# A nanobody against a Francisella DUF4440 protein

The surface this nanobody covers, on a DUF4440 domain-containing protein from Francisella, has two parts: a helical face that mixes hydrophobic and charged side chains, and a neighbouring run of acidic residues on strands. All structures and binding outcomes described here are computed, and none has been measured.

Target sequence: MKKIIIVIASMLIALTANATGDCSNKSFNDIKSKARQMEQAWDSADVEKVVSFYADDFIYMSGGKPYTTKNAVLKHYVDGFAANSSGKRDMGKLKLNYQYCRNLDQNYQLVILKFIWTSSDGKVASGHDLLVWHKDSKGDYEIIVDFPQ

Starting nanobody: QVQLQESGGGLVQAGDSLRLSCAASGRTDDILAMGWFRQAPGKEREFVAGIYLLFGGTHYADFVKGRFTISRDNVKNTVYLQMNSLKPEDTAVYYCAASRNFIRLIREEKYDYWGQGTQVTVSS

The two are predicted to dock like this:
Amino acid sequence: MKKIIIVIASMLIALTANATGDCSNKSFNDIKSKARQMEQAWDSADVEKVVSFYADDFIYMSGGKPYTTKNAVLKHYVDGFAANSSGKRDMGKLKLNYQYCRNLDQNYQLVILKFIWTSSDGKVASGHDLLVWHKDSKGDYEIIVDFPQ
Amino acid sequence: QVQLQESGGGLVQAGDSLRLSCAASGRTDDILAMGWFRQAPGKEREFVAGIYLLFGGTHYADFVKGRFTISRDNVKNTVYLQMNSLKPEDTAVYYCAASRNFIRLIREEKYDYWGQGTQVTVSS
């Protein structure tokens, strides 16, 4: 009786520990750091640095349209945010809040995030984004899939 | 095919300035990033500075500390490294490199084309 109850409680604890989506695990620290760098590059309108986080062979789906080169993604962002008369580009502020994280294996991590974009005049847009990060042979992470909603 | 030619190296004294140039020739229309690397004797090659050619975003190694400035002239297909307040520790062969993509500029293995290098020697 007592031994059976202890085993059931231990199994329930193990099941909750294996639940998906906990980005607080230290195994996600590198891709969380990448998110902060992407936010900083976006906020500075450094579009080339933003797209530099993508792998060479990535897939980006936005608005039902595929983008498979960094130049195509860069052009997509540039067309959305024209430079002013002084040549200065304002892309607003971007927040990338990781909500669900999963190790697919030791070299691939899946993230579902909430993005929040705020224009310089205070307009807000938000949505969700699915990312797959790949750790290359140098131990560095690059995005291979980007699928915003 | 792209060819990169460095120039502007030489012997200078500590505290002096030097300007390196890297001229790109051949099929340059799809070059999107360029960088400077250096290699001192007995050391691994290390990143110095990089620039994106479309909008001019830059990145510098921490040891630069505002002493070096990378710039571009898209008309001449040339990238420059202005090196000020030179130190003996800056003595190295300096290499220019180029990529056909928007890479993270510090990633040496992401560059497709390399120059022959130019020697910079800084005496104390």

Residues are numbered sequentially along each chain, without an antibody numbering scheme. The binder's CDR2 lies against the helices around target Glu48, while CDR3 stretches from those helices to target Asp136, Asp140 and Glu142. Each round makes one or two replacements in the running best, which at first is the starting design.

## CDR2 and CDR3 on the helical face

Round 1 combines Gly57→Ser in CDR2 with Arg104→Leu in CDR3, and the variant underperforms badly in silico. Gly57 only grazes target Asp46 and Glu48, whereas Arg104 rests on target Ser52 and Phe53 and forms a salt bridge with Asp140. Leucine cannot make that bridge, but the variant has no reliable placement, and either replacement could be responsible.

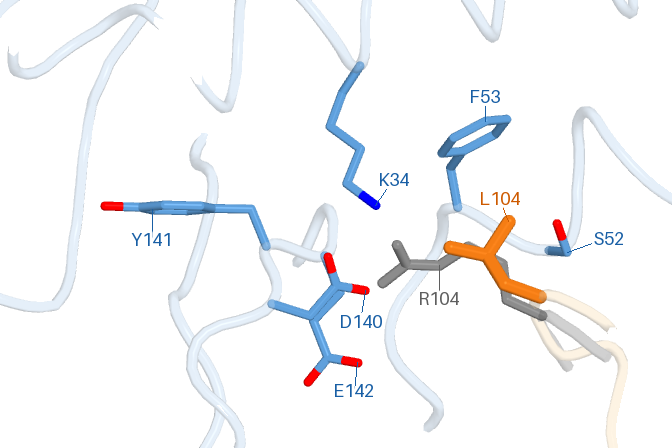
Arg104→Leu near target Ser52, Phe53 and Asp140, with the old side chain gray, the new one orange and target residues blue. Only one of the repeated predictions is pictured each time, with dashes for its possible hydrogen bonds; the text follows the consensus of the predictions, so the two can differ.

Round 2, Gly56→Asn with Phe102→Ser, underperforms the running best by a wide margin. Binder Phe102 lies against target Glu48, Val51, Lys70, Asn71 and Leu74, and its backbone hydrogen-bonds to Lys70. Serine is probably too small to fill that site, although adding a side chain at Gly56, which brushes target Glu48, may also contribute. No dependable pose emerges.

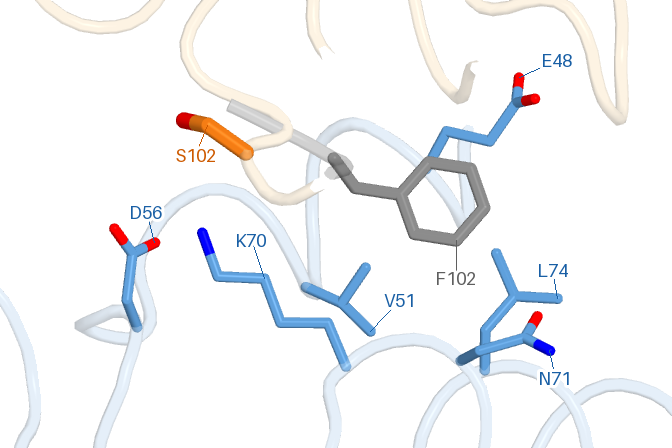
Phe102→Ser, laid onto the earlier pose, among target Glu48, Val51, Lys70, Asn71 and Leu74.

## CDR3 and the acidic residues

Round 3 pairs Arg100→Gly with Arg107→Ala, both in CDR3, and underperforms in silico. Arg100 has no steady contact with the target, but Arg107 forms salt bridges with target Asp136 and Asp140. Removing that charge is the likelier cause, though the pairing and the uncertain pose leave the matter open.

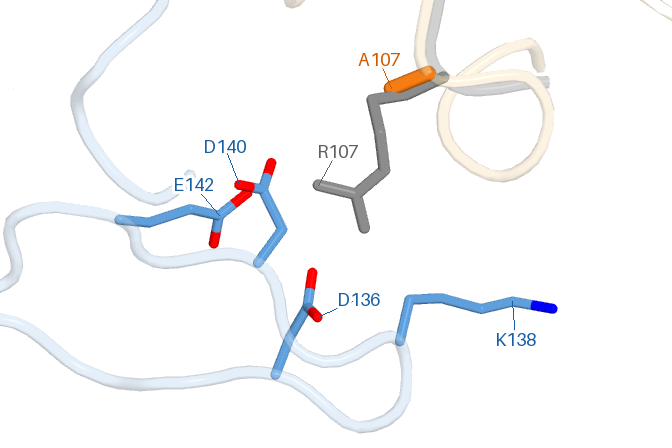
Arg107→Ala beside target Asp136, Lys138 and Asp140.

In round 4, Arg104→Asn alone underperforms, and the binder's position becomes uncertain. Arginine here sits close to the like charge of target Lys34, yet a neutral residue brings no benefit. Asparagine, like leucine, is shorter and uncharged, which suggests that the bridge to target Asp140 and the packing on Ser52 and Phe53 outweigh the repulsion.

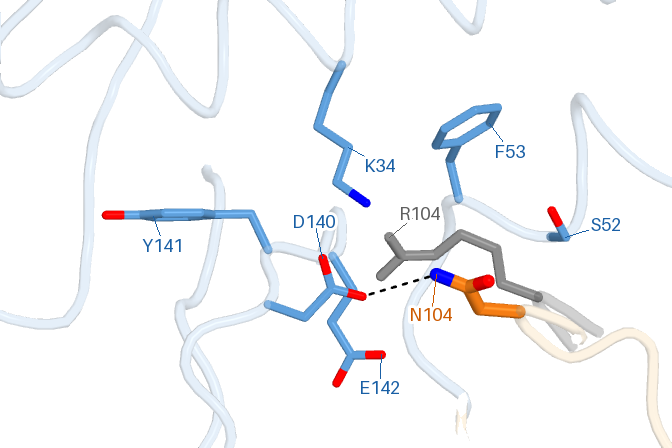
Arg104→Asn with target Lys34, Ser52, Phe53 and Asp140.

Round 5 brings Asn101→Tyr and Glu109→Met to CDR3, and the result underperforms severely. Asn101 hydrogen-bonds to target Asp56 and leans on Lys70, while Glu109 lies against target Lys138, close to Asp136. Tyrosine may be too bulky for the first site, and methionine gives up a charge next to the lysine. With no credible pose, the two effects cannot be separated.

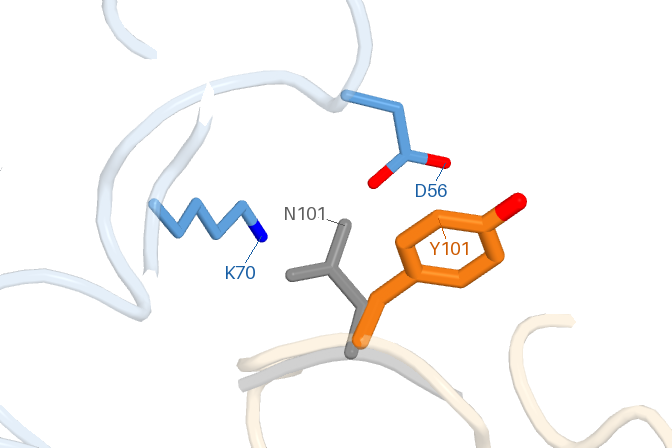
Asn101→Tyr, laid onto the earlier pose, next to target Asp56 and Lys70.

Lys110→Gly, in round 6, underperforms heavily and leaves no well-defined complex. The CDR3 lysine forms a salt bridge with target Glu142. Glycine removes that bridge and may also loosen the loop.

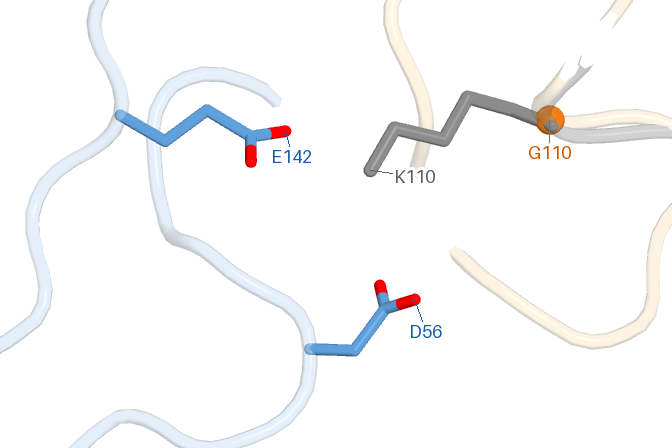
Lys110→Gly, laid onto the earlier pose, facing target Asp56 and Glu142.

Round 7 makes Arg107→Gly by itself, and it underperforms by a large margin, again without a settled pose. This isolates the position and supports the idea that the bridges to target Asp136 and Asp140 help anchor CDR3. The contacts do not explain why the loss exceeds that of round 3.

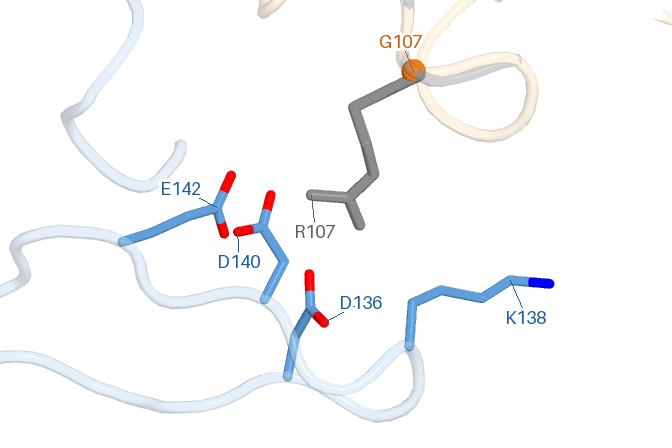
Arg107→Gly, laid onto the earlier pose, near target Asp136 and Asp140.

## CDR2 beside Glu48

With Tyr52→Arg, round 8 greatly underperforms the running best. The binder's tyrosine lies against target Glu48 and Lys49, and the variant cannot be placed reliably. An arginine might pair with the glutamate, but it would also bring positive charge near the lysine and give up a flat packing surface.

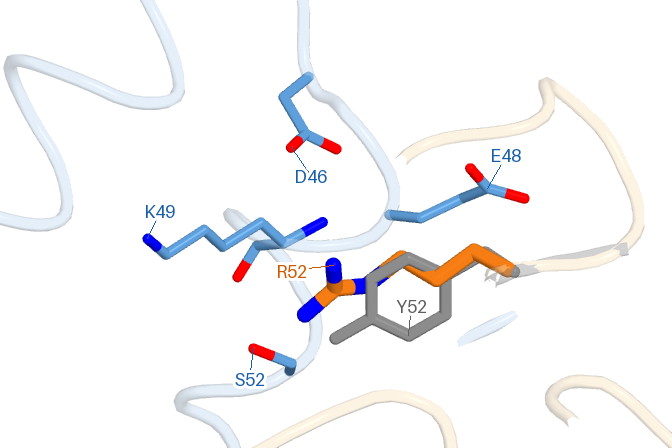
Tyr52→Arg, laid onto the earlier pose, against target Glu48 and Lys49.

Round 9 introduces Gly56→Arg, which also underperforms badly and yields no trustworthy pose. The glycine's light contact with target Glu48 explains little. Since both asparagine and arginine appear here in poor variants, the loop may need glycine's small size or backbone freedom.

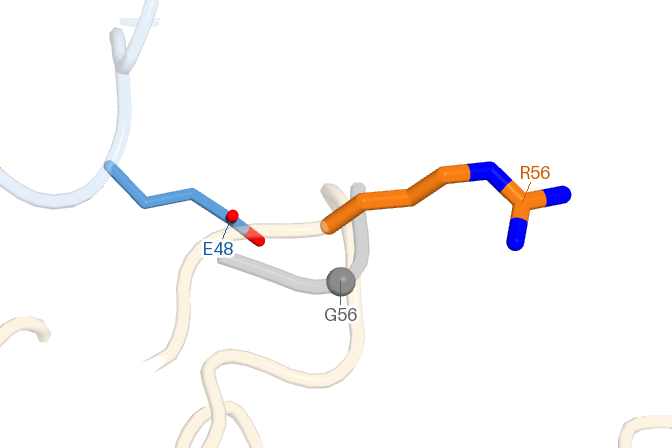
Gly56→Arg, laid onto the earlier pose, beside target Glu48.

## CDR3 from Lys70 to Glu142

Asn101→Glu in round 10 underperforms steeply, with no clear binding pose. Asparagine can donate a hydrogen bond to target Asp56, whereas glutamate would set one carboxylate against another, despite the nearby Lys70. Together with the tyrosine variant, this points to a site suited to a small, neutral donor.

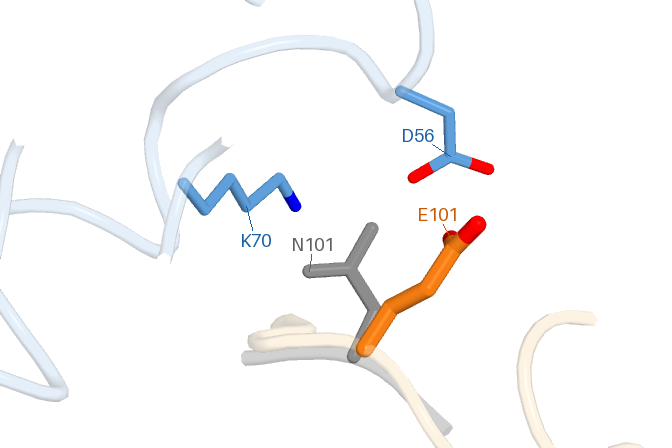
Asn101→Glu, laid onto the earlier pose, with target Asp56 and Lys70.

Round 11 makes Glu109→Asp, and the variant outperforms the running best in silico. Aspartate still rests on target Lys138, but the close approach to target Asp136 disappears, and binder Arg107 now packs on Lys138 too. Shortening the side chain by one methylene probably eases repulsion between the acids. Asp109 is carried forward.

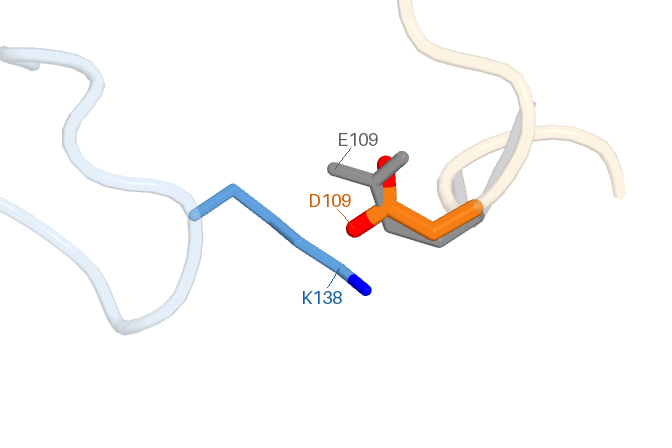
Glu109→Asp next to target Lys138.

In round 12, Arg107→Tyr underperforms this new running best by a wide margin and has no reliable placement. Tyrosine offers bulk for packing on target Lys138, but no positive charge for Asp136 and Asp140. Alanine, glycine and tyrosine all lack that charge, so size alone seems insufficient.

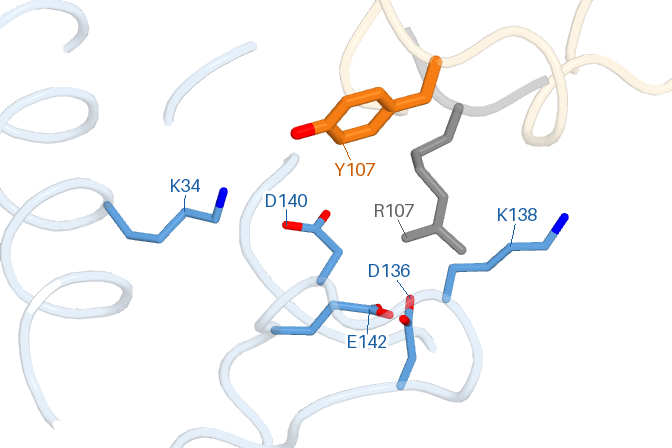
Arg107→Tyr among target Asp136, Lys138 and Asp140.

Round 13, Lys110→Tyr, likewise underperforms severely, its pose unresolved. In the running best, this lysine bridges to both target Asp56 and Glu142. Neither tyrosine nor glycine can do so, which again suggests that charge is what counts.

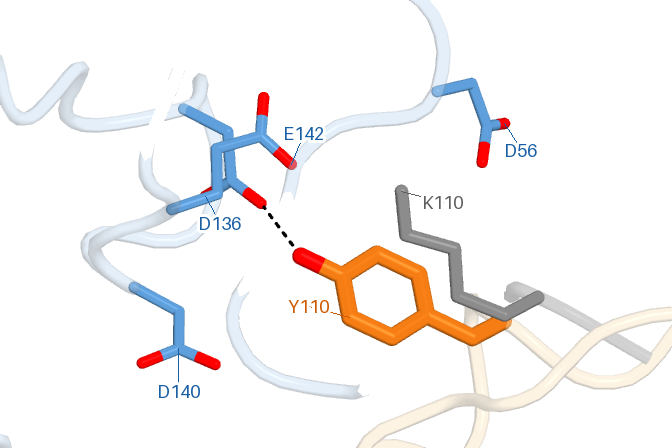
Lys110→Tyr near target Asp56 and Glu142.

## The loops around Glu48 and Leu74

Phe55→Leu, the CDR2 replacement in round 14, outperforms the running best. Phenylalanine packs on target Glu48, Leu74 and Val78. Leucine keeps the first two contacts and the backbone hydrogen bond to Glu48, but exchanges Val78 for Val47. The smaller, branched side chain may fit more snugly between these helices, and Leu55 is kept.

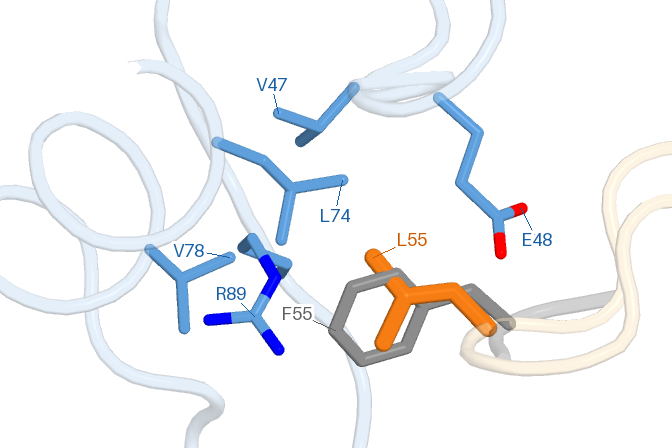
Phe55→Leu among target Val47, Glu48, Leu74 and Val78.

Round 15 makes Tyr52→Arg again, now alongside Asp109 and Leu55, and once more it underperforms heavily. The tyrosine still lies on target Glu48 and Lys49 in the running best, and the arginine variant still has no dependable pose. The preference for the ring thus seems to hold in both backgrounds.

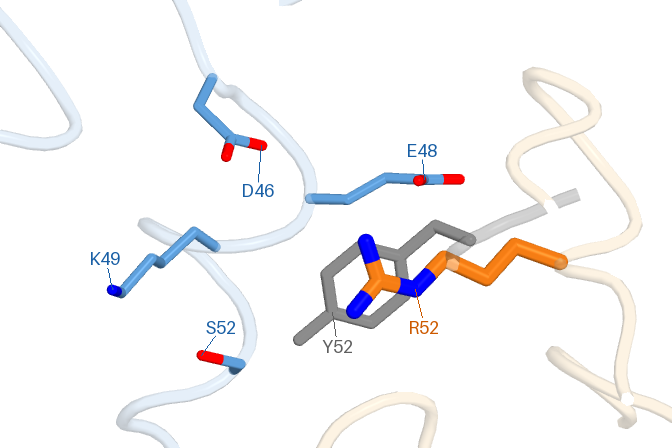
Tyr52→Arg beside target Glu48 and Lys49.

In round 16, Leu32→Gln in CDR1 performs on a par with the running best. Both side chains merely skim target Asn71, so the change in polarity apparently matters little at this edge of the interface. Leucine stays.

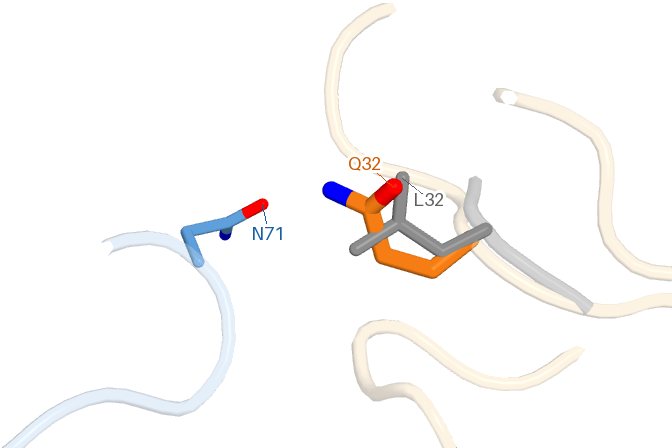
Leu32→Gln near target Asn71.

Round 17 combines Leu32→Val with Phe102→Arg and outperforms the running best in silico. Val32 skims target Glu48 instead of Asn71. Arg102 retains the packing on target Glu48, Val51 and Leu74 and the backbone hydrogen bond to Lys70, while adding a salt bridge to Glu48 and a hydrogen bond to Asn71. Unlike serine, it is long enough to occupy the phenylalanine's site.

Elsewhere, binder Asn101 gains a hydrogen bond to target Lys70. Binder Leu54 and Gly56 lose backbone hydrogen bonds to target Glu48, and Leu54 loses its packing on Leu74. Arg102 plausibly drives the net gain, but no variant isolates it, and both replacements are carried forward.

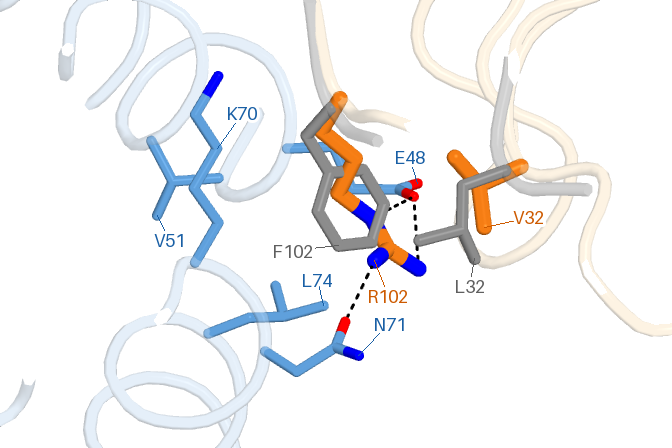
Phe102→Arg and Leu32→Val, with target Glu48, Val51, Lys70, Asn71 and Leu74.

## The whole interface

The overall best design carries Leu32→Val, Phe55→Leu, Phe102→Arg and Glu109→Asp. It far outperforms the starting nanobody in silico, and its interface is predicted with confidence.

Final sequence: QVQLQESGGGLVQAGDSLRLSCAASGRTDDIVAMGWFRQAPGKEREFVAGIYLLLGGTHYADFVKGRFTISRDNVKNTVYLQMNSLKPEDTAVYYCAASRNRIRLIREDKYDYWGQGTQVTVSS

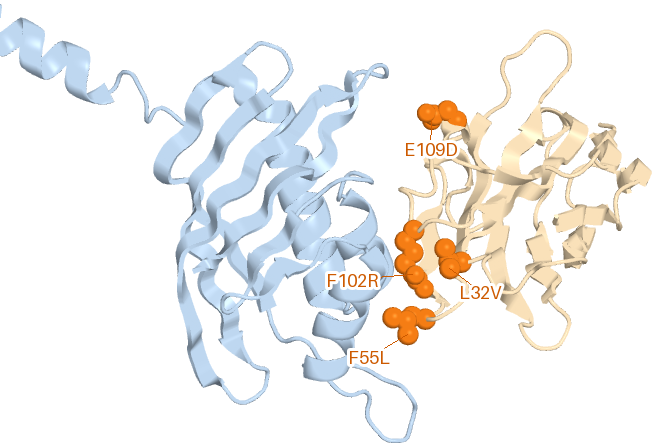
The final complex, with the target pale blue, the binder pale orange and the side chains that differ from the start as orange spheres.

On the acidic side of this target, the predictions favor long, positively charged binder residues: Arg104 for target Asp140, Arg107 for Asp136 and Asp140, and Lys110 for Glu142. Every variant that neutralizes one of them fares worse. At binder position 109, the shorter aspartate is preferred, packing on target Lys138 while staying clear of Asp136.

On the helical face, they favor the ring of binder Tyr52 over target Glu48 and Lys49, and a leucine at binder position 55 against target Val47 and Glu48. Binder position 101 suits a small, neutral amide between target Asp56 and Lys70. Position 102 appears to need a large side chain that covers target Val51 and Leu74, and arginine there also reaches Glu48 and Asn71. Binder position 32 looks tolerant.

The predictions disfavor an acid at binder position 101 and arginine in place of binder Tyr52 or Gly56. Less certainly, they also argue against bulk at 101 and a small residue at 102. Positive charge appears useful where it can reach a target carboxylate while preserving the packing around it.